Side-chain replacements in a minibinder against an Acidobacteriaceae peptidylprolyl isomerase

An aspartate on one helix of the target, a peptidylprolyl isomerase from Acidobacteriaceae bacterium, meets a loop and two helices of the 94-residue starting minibinder. Leucine and isoleucine side chains lie near it, as does a group of acidic residues. All complexes described here are computed models, and the binding outcomes are predictions drawn from them, not measurements.

Target sequence: MLRFLALASLLIPLQAEIVDRVAVAAGQQVITELQLDEELRVAAFLNRQPVQRDLPARRAAANRLIEQLLIRREMDLSNYPLPAPDQVDRFEAQVRAALGEQDFDLALGKYNLTEDVLREHLANQLTTLQFIQVRFRPELGVSPADIESYYQGELARWKSAHPGSAAPPSIDSRDSIRKTLVDQRTDEALEAWLDESRNQMAIEYVDKSLQ

Starting binder sequence: MRRRKSKRERLPKYLAFLIQYNADAAETAIRERKKRKGFLTPEEERLAKEIKEVIKEMRKVMKRLEREFSEEDLRELYRLYRRFNELMEEWEAQ

Folding the sequences together gives this model.
Amino acid sequence: MLRFLALASLLIPLQAEIVDRVAVAAGQQVITELQLDEELRVAAFLNRQPVQRDLPARRAAANRLIEQLLIRREMDLSNYPLPAPDQVDRFEAQVRAALGEQDFDLALGKYNLTEDVLREHLANQLTTLQFIQVRFRPELGVSPADIESYYQGELARWKSAHPGSAAPPSIDSRDSIRKTLVDQRTDEALEAWLDESRNQMAIEYVDKSLQ
Amino acid sequence: MRRRKSKRERLPKYLAFLIQYNADAAETAIRERKKRKGFLTPEEERLAKEIKEVIKEMRKVMKRLEREFSEEDLRELYRLYRRFNELMEEWEAQ
């Protein structure tokens, strides 16, 4: 309903107020409820999952955003660049091809996402993973003894699950195990750094939906 | 000197990205080869089915790990990712 008042030039019809509440306070920075919801929708889109907004899902999303914030600070201190636009184009093209052109556009709409929002998240993911590989990849190689110890552990677990059986099918190559160990050590180094960084930052889960 | 082990309580960020990126790459590769050739051989059909099944299992385990972490699930996820990579090597060899 339009209102016609001589003084109404100063009166605007009230619209629903857009309020973006703080979800997490992290040192001098904040993660907002809108950012949290966007993360939930993008993650679900990329993983072919329905969007879940229950407490475990919201806490996991909040924790992912906190981790991204910590890593972004470290990247900024190192002047680490954003990925080249063509790298982001290729990553998005891969997502698009995996879903199919018509299904990709429909899925963006279903998850209430725009291509610009998706591209921003893909760019952040790409440069973050590239930074992780540079910053946290182990300097020391994986030794033959490490590979053998890993193999013997896997074999022992298999034998425990299959008593009386012959040796398991020989599937795992030594090179495959070496690659796994490099990835595990990269993850371990990143996680140790994240734990230290979180302990040094004042983090507060402000919103009731995270409690 | 012994290194202090960090207490892990969540899906590792690096592994999750590797799986997400490479799963989409694999599904794209299968779709593009079928489009280019017009068909897949019986062996390619078998591999494509196994690859898609492993992808589904990895996503399921990642979802479980995000909700409640366990070392057993993390070991399973690494095992599935290794199997996925080996299947992709066989696929690329076709």

That aspartate is target D187. Target residues are marked as such, and all others belong to the binder. Each round is compared with the parent, the best design up to that point.

Round 1. The predicted outcome for K7S with Y78F is a large loss, with no reliable placement of the binder. In the parent, loop residue K7 only grazes target D195, while Y78 in helix 3 rests on target T180 and Q184 and hydrogen-bonds to target D187. Phenylalanine lacks the hydroxyl for that bond, but either replacement could be responsible.

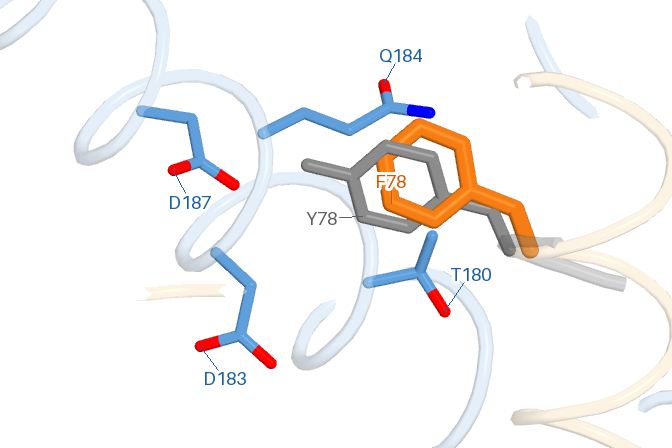
Y78F laid onto the parent's pose, with the old side chain gray, the new one orange, and target T180, Q184 and D187 blue. Only one of the repeated predictions is pictured each time, with dashes for its possible hydrogen bonds; the discussion ignores those that don't recur across predictions.

Round 2. Y14W with R31Q is predicted to destabilize the complex severely, leaving its arrangement uncertain. Both replacements alter helix 1. Y14 sits among target L129, I132, D183 and T186 and hydrogen-bonds to target Q133, while R31 bonds to the target backbone at A97 and A98. The two effects cannot be separated here.

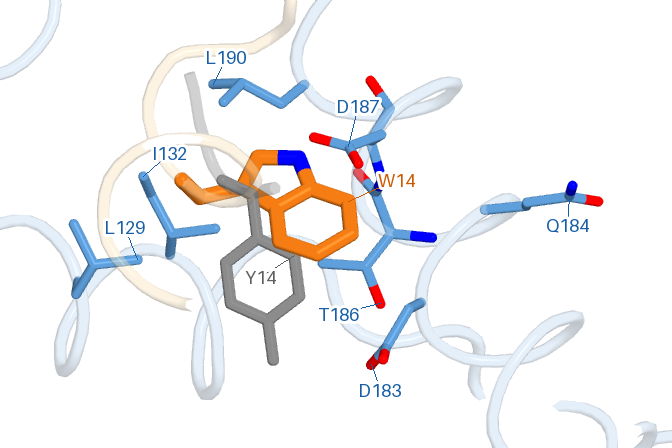
Y14W overlaid on the parent's pose, beside target L129, I132 and D187.

Round 3. One would expect the P12K variant to bind far more weakly than the parent. P12, in the loop just before helix 1, lies against target D187. The variant has no dependable bound model, but proline's rigidity may shape this loop in a way that flexible lysine cannot.

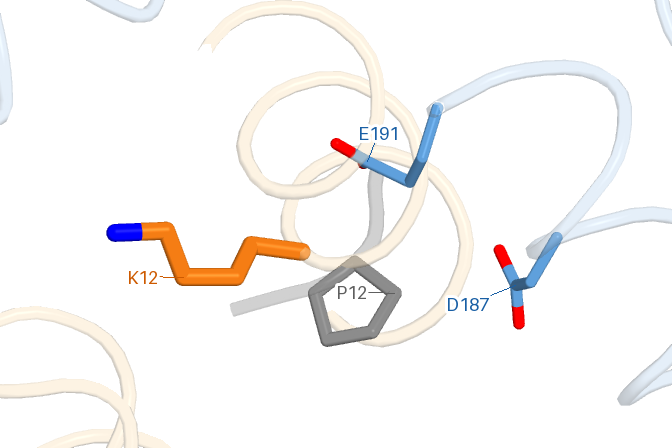
P12K on the parent's pose, with target D187 and E191.

Round 4. The predicted interface for K7H is far worse than the parent's, and no convincing complex emerges. Histidine gives up most of lysine's positive charge near target D195, but the original contact is too marginal to explain so large a loss.

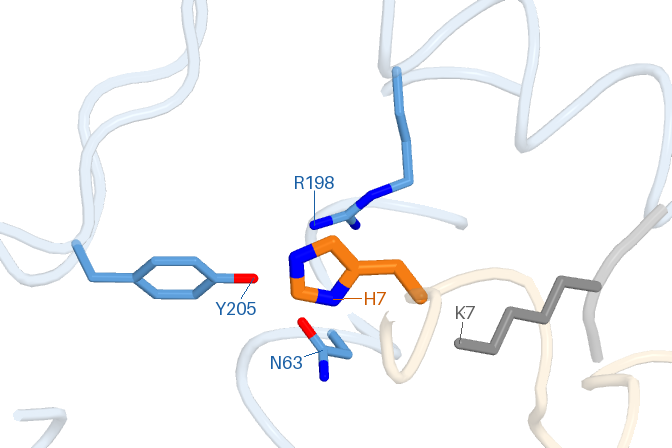
K7H on the parent's pose, with target N63, R198 and Y205.

Round 5. Y14F lowers predicted affinity. The ring keeps its packing and the backbone still bonds to target D187, but the hydrogen bond to target Q133 disappears with the hydroxyl. Y78 also loses its bond to target D187. The hydroxyl appears useful in this partly polar pocket.

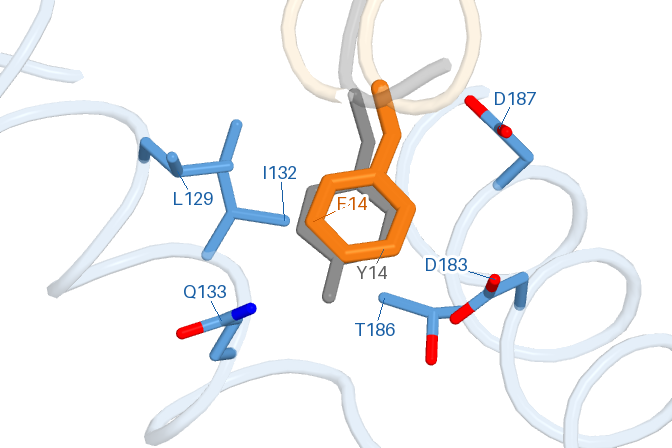
Y14F among target L129, I132, Q133 and D187.

Round 6. According to the model, Y14M with R59F greatly decreases binding, and the binder has no trustworthy position. Methionine removes both ring and hydroxyl from position 14. In helix 2, phenylalanine removes a positive charge close to target R48. Any relief of repulsion fails to rescue the pair, and neither replacement is isolated.

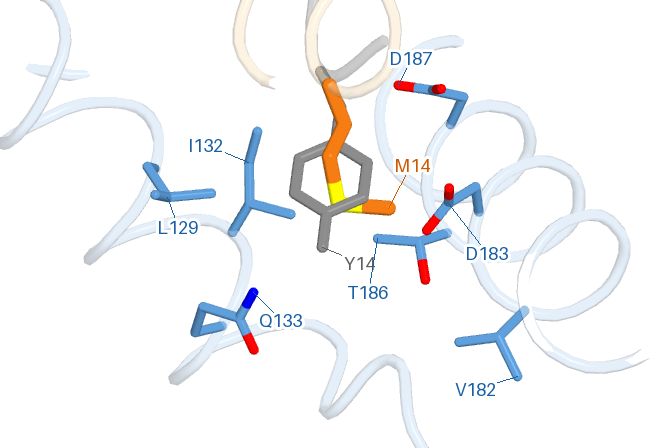
Y14M overlaid on the parent's pose, near target L129, I132 and Q133.

Round 7. Relative to the parent, the predicted outcome for Y14W with A25L is a loss. W14 still lies on target L129 and I132, but reaches target R137 and hydrogen-bonds to target D183 instead of Q133. L25, further along helix 1, touches target Q94 as alanine does. Y78 loses its bond to target D187, perhaps because the bulkier side chains shift the binder.

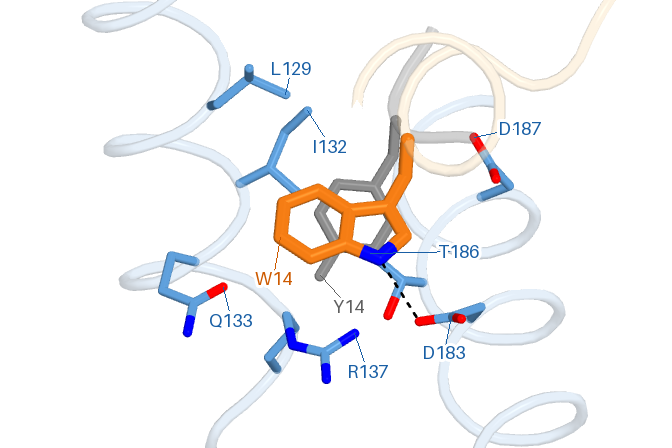
Y14W with target I132, Q133, R137 and D183.

Round 8. Y14W alone is predicted to destabilize the complex greatly, leaving no well-defined binding mode. Tryptophan is plausibly too bulky for the tyrosine's place between target L129, I132 and T186. The contacts do not explain why the loss is milder when A25L accompanies it.

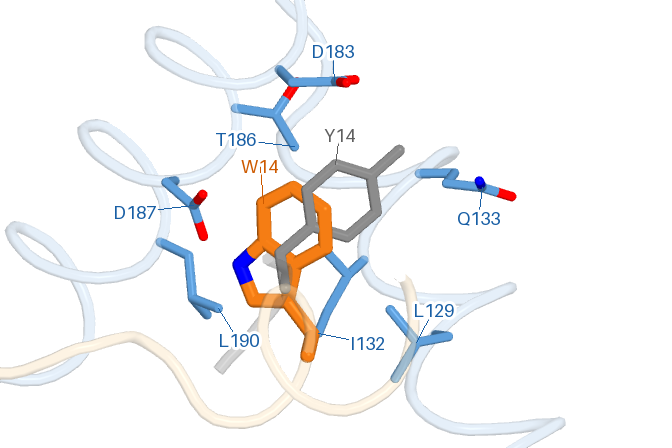
Y14W on the parent's pose, among target L129, I132, T186 and L190.

Round 9. The R10N variant is expected to bind far more weakly, and cannot be placed with confidence. In the parent, loop residue R10 forms salt bridges with target E67, E191 and D195. Short, neutral asparagine presumably lacks the reach and charge for this acidic patch. The starting design remains the parent.

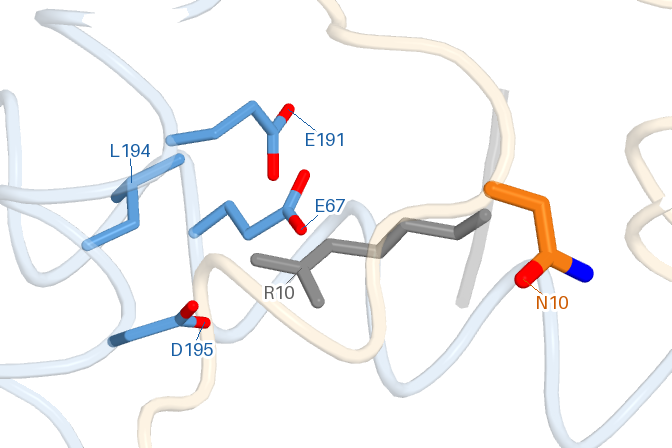
R10N on the parent's pose, with target E67, E191 and D195.

Round 10. The modelled interface for F17L is better than the parent's. In helix 1, leucine keeps the contacts with target Q125 and L129 and adds target T128, suggesting that a smaller, branched side chain fits more closely than a flat ring. Elsewhere, R8 gains a salt bridge to target D187, although the backbone bonds from Y14 and L15 to that residue are lost. F17L is carried forward.

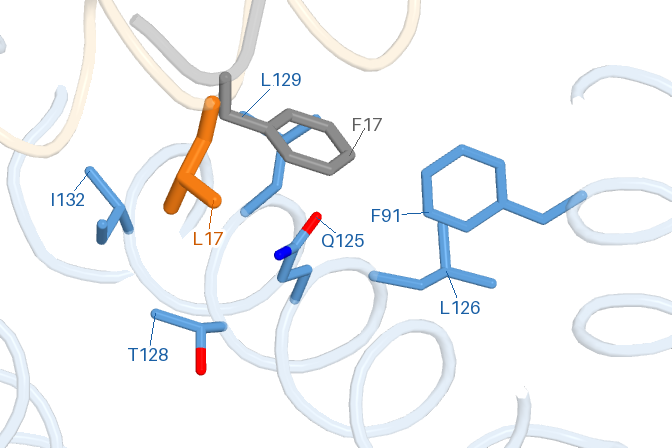
F17L beside target Q125, T128 and L129.

Round 11. L18Y with E27N sharply lowers predicted affinity. In helix 1, L18 rests on target L129 and D183, whereas tyrosine only skims target L129 and Q133. N27 loses the glutamate's salt bridge to target R48. Poorer packing, lost charge pairing or both could account for the drop.

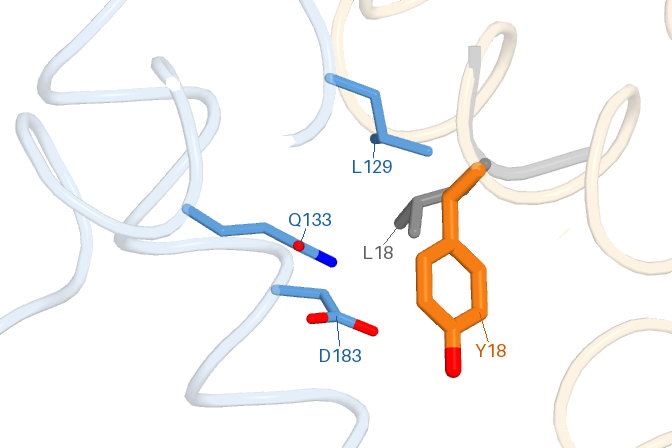
L18Y with target L129, Q133 and D183.

Round 12. In the model, E89K leaves binding about the same and is not kept. E89 in helix 3 pairs with target K179 but sits near the like charge of target D175, while lysine only brushes target S173 and D175. Losing an attraction and a repulsion together may cancel out.

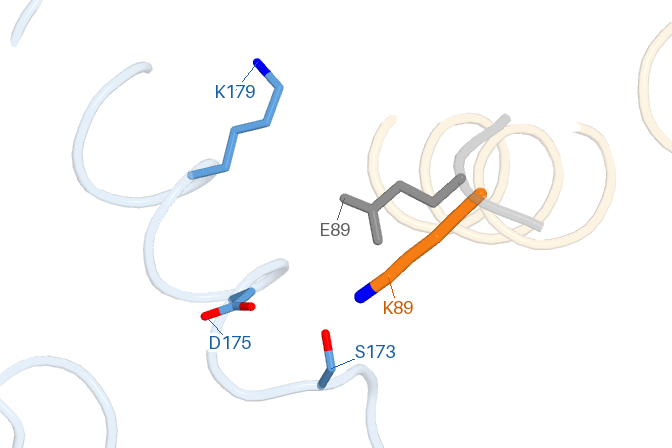
E89K near target S173, D175 and K179.

Round 13. The predicted outcome for T28A with R31M is a gain. In helix 1, T28 and R31 hydrogen-bond to the target backbone at Q94 and A97, respectively. Both bonds go, leaving A28 against target Q94 and M31 scarcely reaching target A97, while R8 moves its salt bridge from target D187 to E191. The local contacts do not clearly explain the gain, and neither replacement can be credited alone. Both are carried forward.

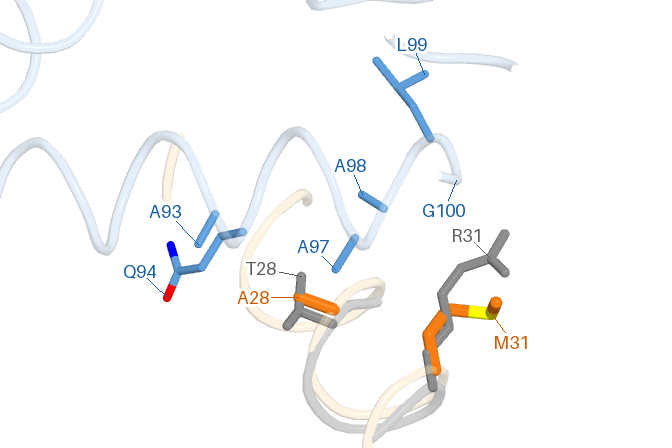
T28A and R31M beside target Q94, A97 and A98.

Round 14. L17W with A25N is predicted to destabilize the complex markedly. W17 leaves target Q125 and L129 for target I71 and I132, and K13 loses its own contact with target I71. N25 meets target Q94 more fully than alanine does. Excess bulk at position 17 would agree with round 10, although A25N may contribute.

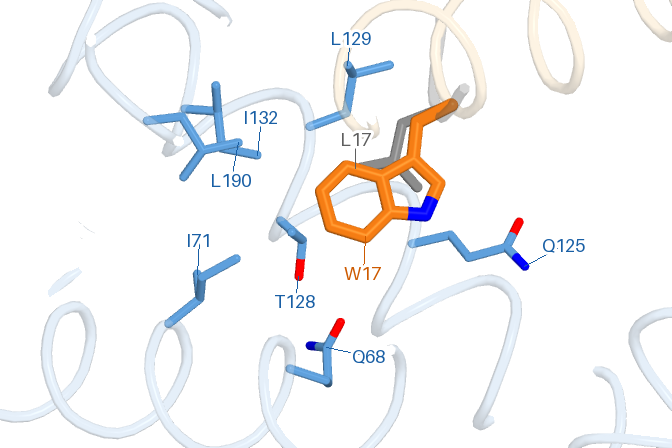
L17W among target I71, Q125, T128, L129 and I132.

Round 15. One would expect the variant with A28V and E86H to bind about as tightly as the parent, which is retained. Valine keeps the contact with target Q94, and H86 in helix 3 settles against target I171, which glutamate hardly reaches. Both replacements seem tolerated, although opposing effects could be hidden.

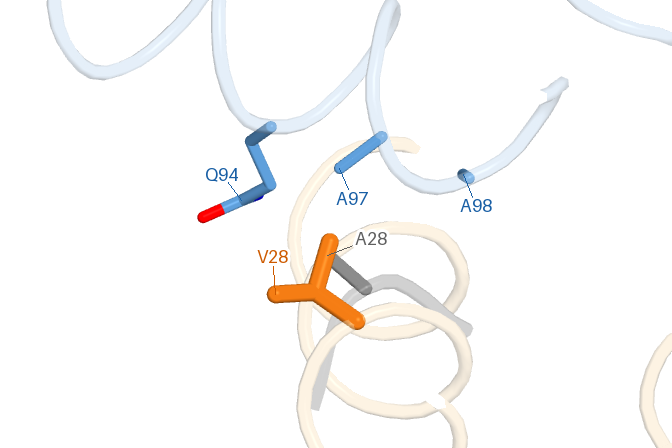
A28V with target Q94, A97 and A98.

Round 16. The predicted interface for Y21V is about equal to the parent's, and the replacement is not kept. Like tyrosine, valine at this helix 1 position contacts target F91 and L129, suggesting that nonpolar contact suffices without an aromatic ring.

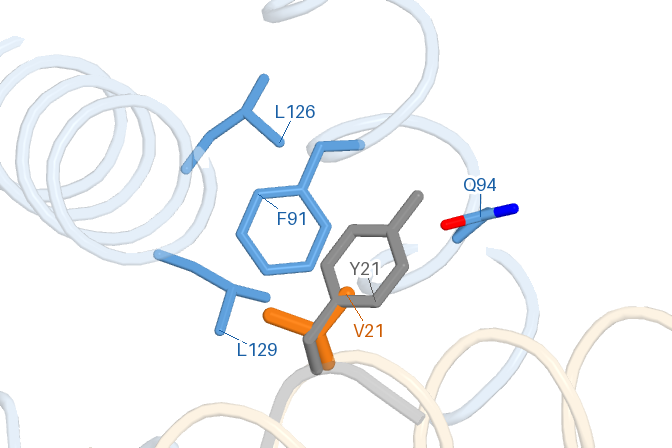
Y21V beside target F91 and L129.

The best design overall is that of round 13, which carries F17L, T28A and R31M. It is predicted to bind far better than the starting design, and its interface is modelled with confidence.

Final binder sequence: MRRRKSKRERLPKYLALLIQYNADAAEAAIMERKKRKGFLTPEEERLAKEIKEVIKEMRKVMKRLEREFSEEDLRELYRLYRRFNELMEEWEAQ

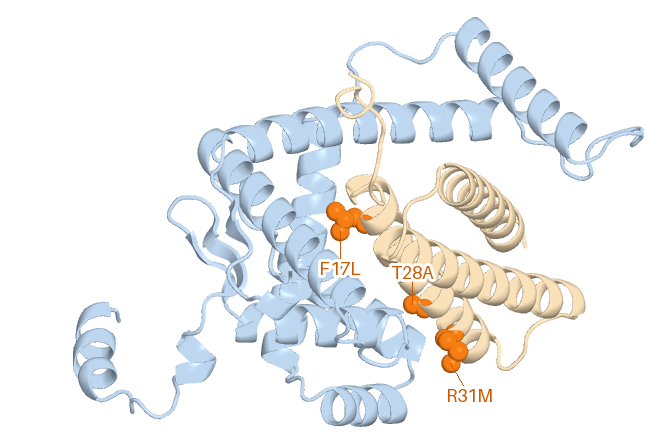
The final complex, with the target pale blue, the binder pale orange, and side chains that differ from the start as orange spheres.

The predictions favor an interface built on helix 1 and the loop before it. Tyrosine is the best residue tried at position 14, lying on target L129 and I132 and bonding to target Q133. Leucine suits position 17, against target Q125, T128 and L129. In the loop, the models prefer arginine at 10 facing target E191 and D195, proline at 12 against target D187 and, for unclear reasons, lysine over histidine at 7.

Paired replacements give less direct support for keeping L18, E27 and Y78, and for combining alanine at 28 with methionine at 31. Position 21 accepts tyrosine or valine, and position 89 either charge. The predictions weigh against removing the charge at 10, substituting lysine at 12, dropping the hydroxyl or enlarging the ring at 14, and placing a bulky aromatic side chain at 17.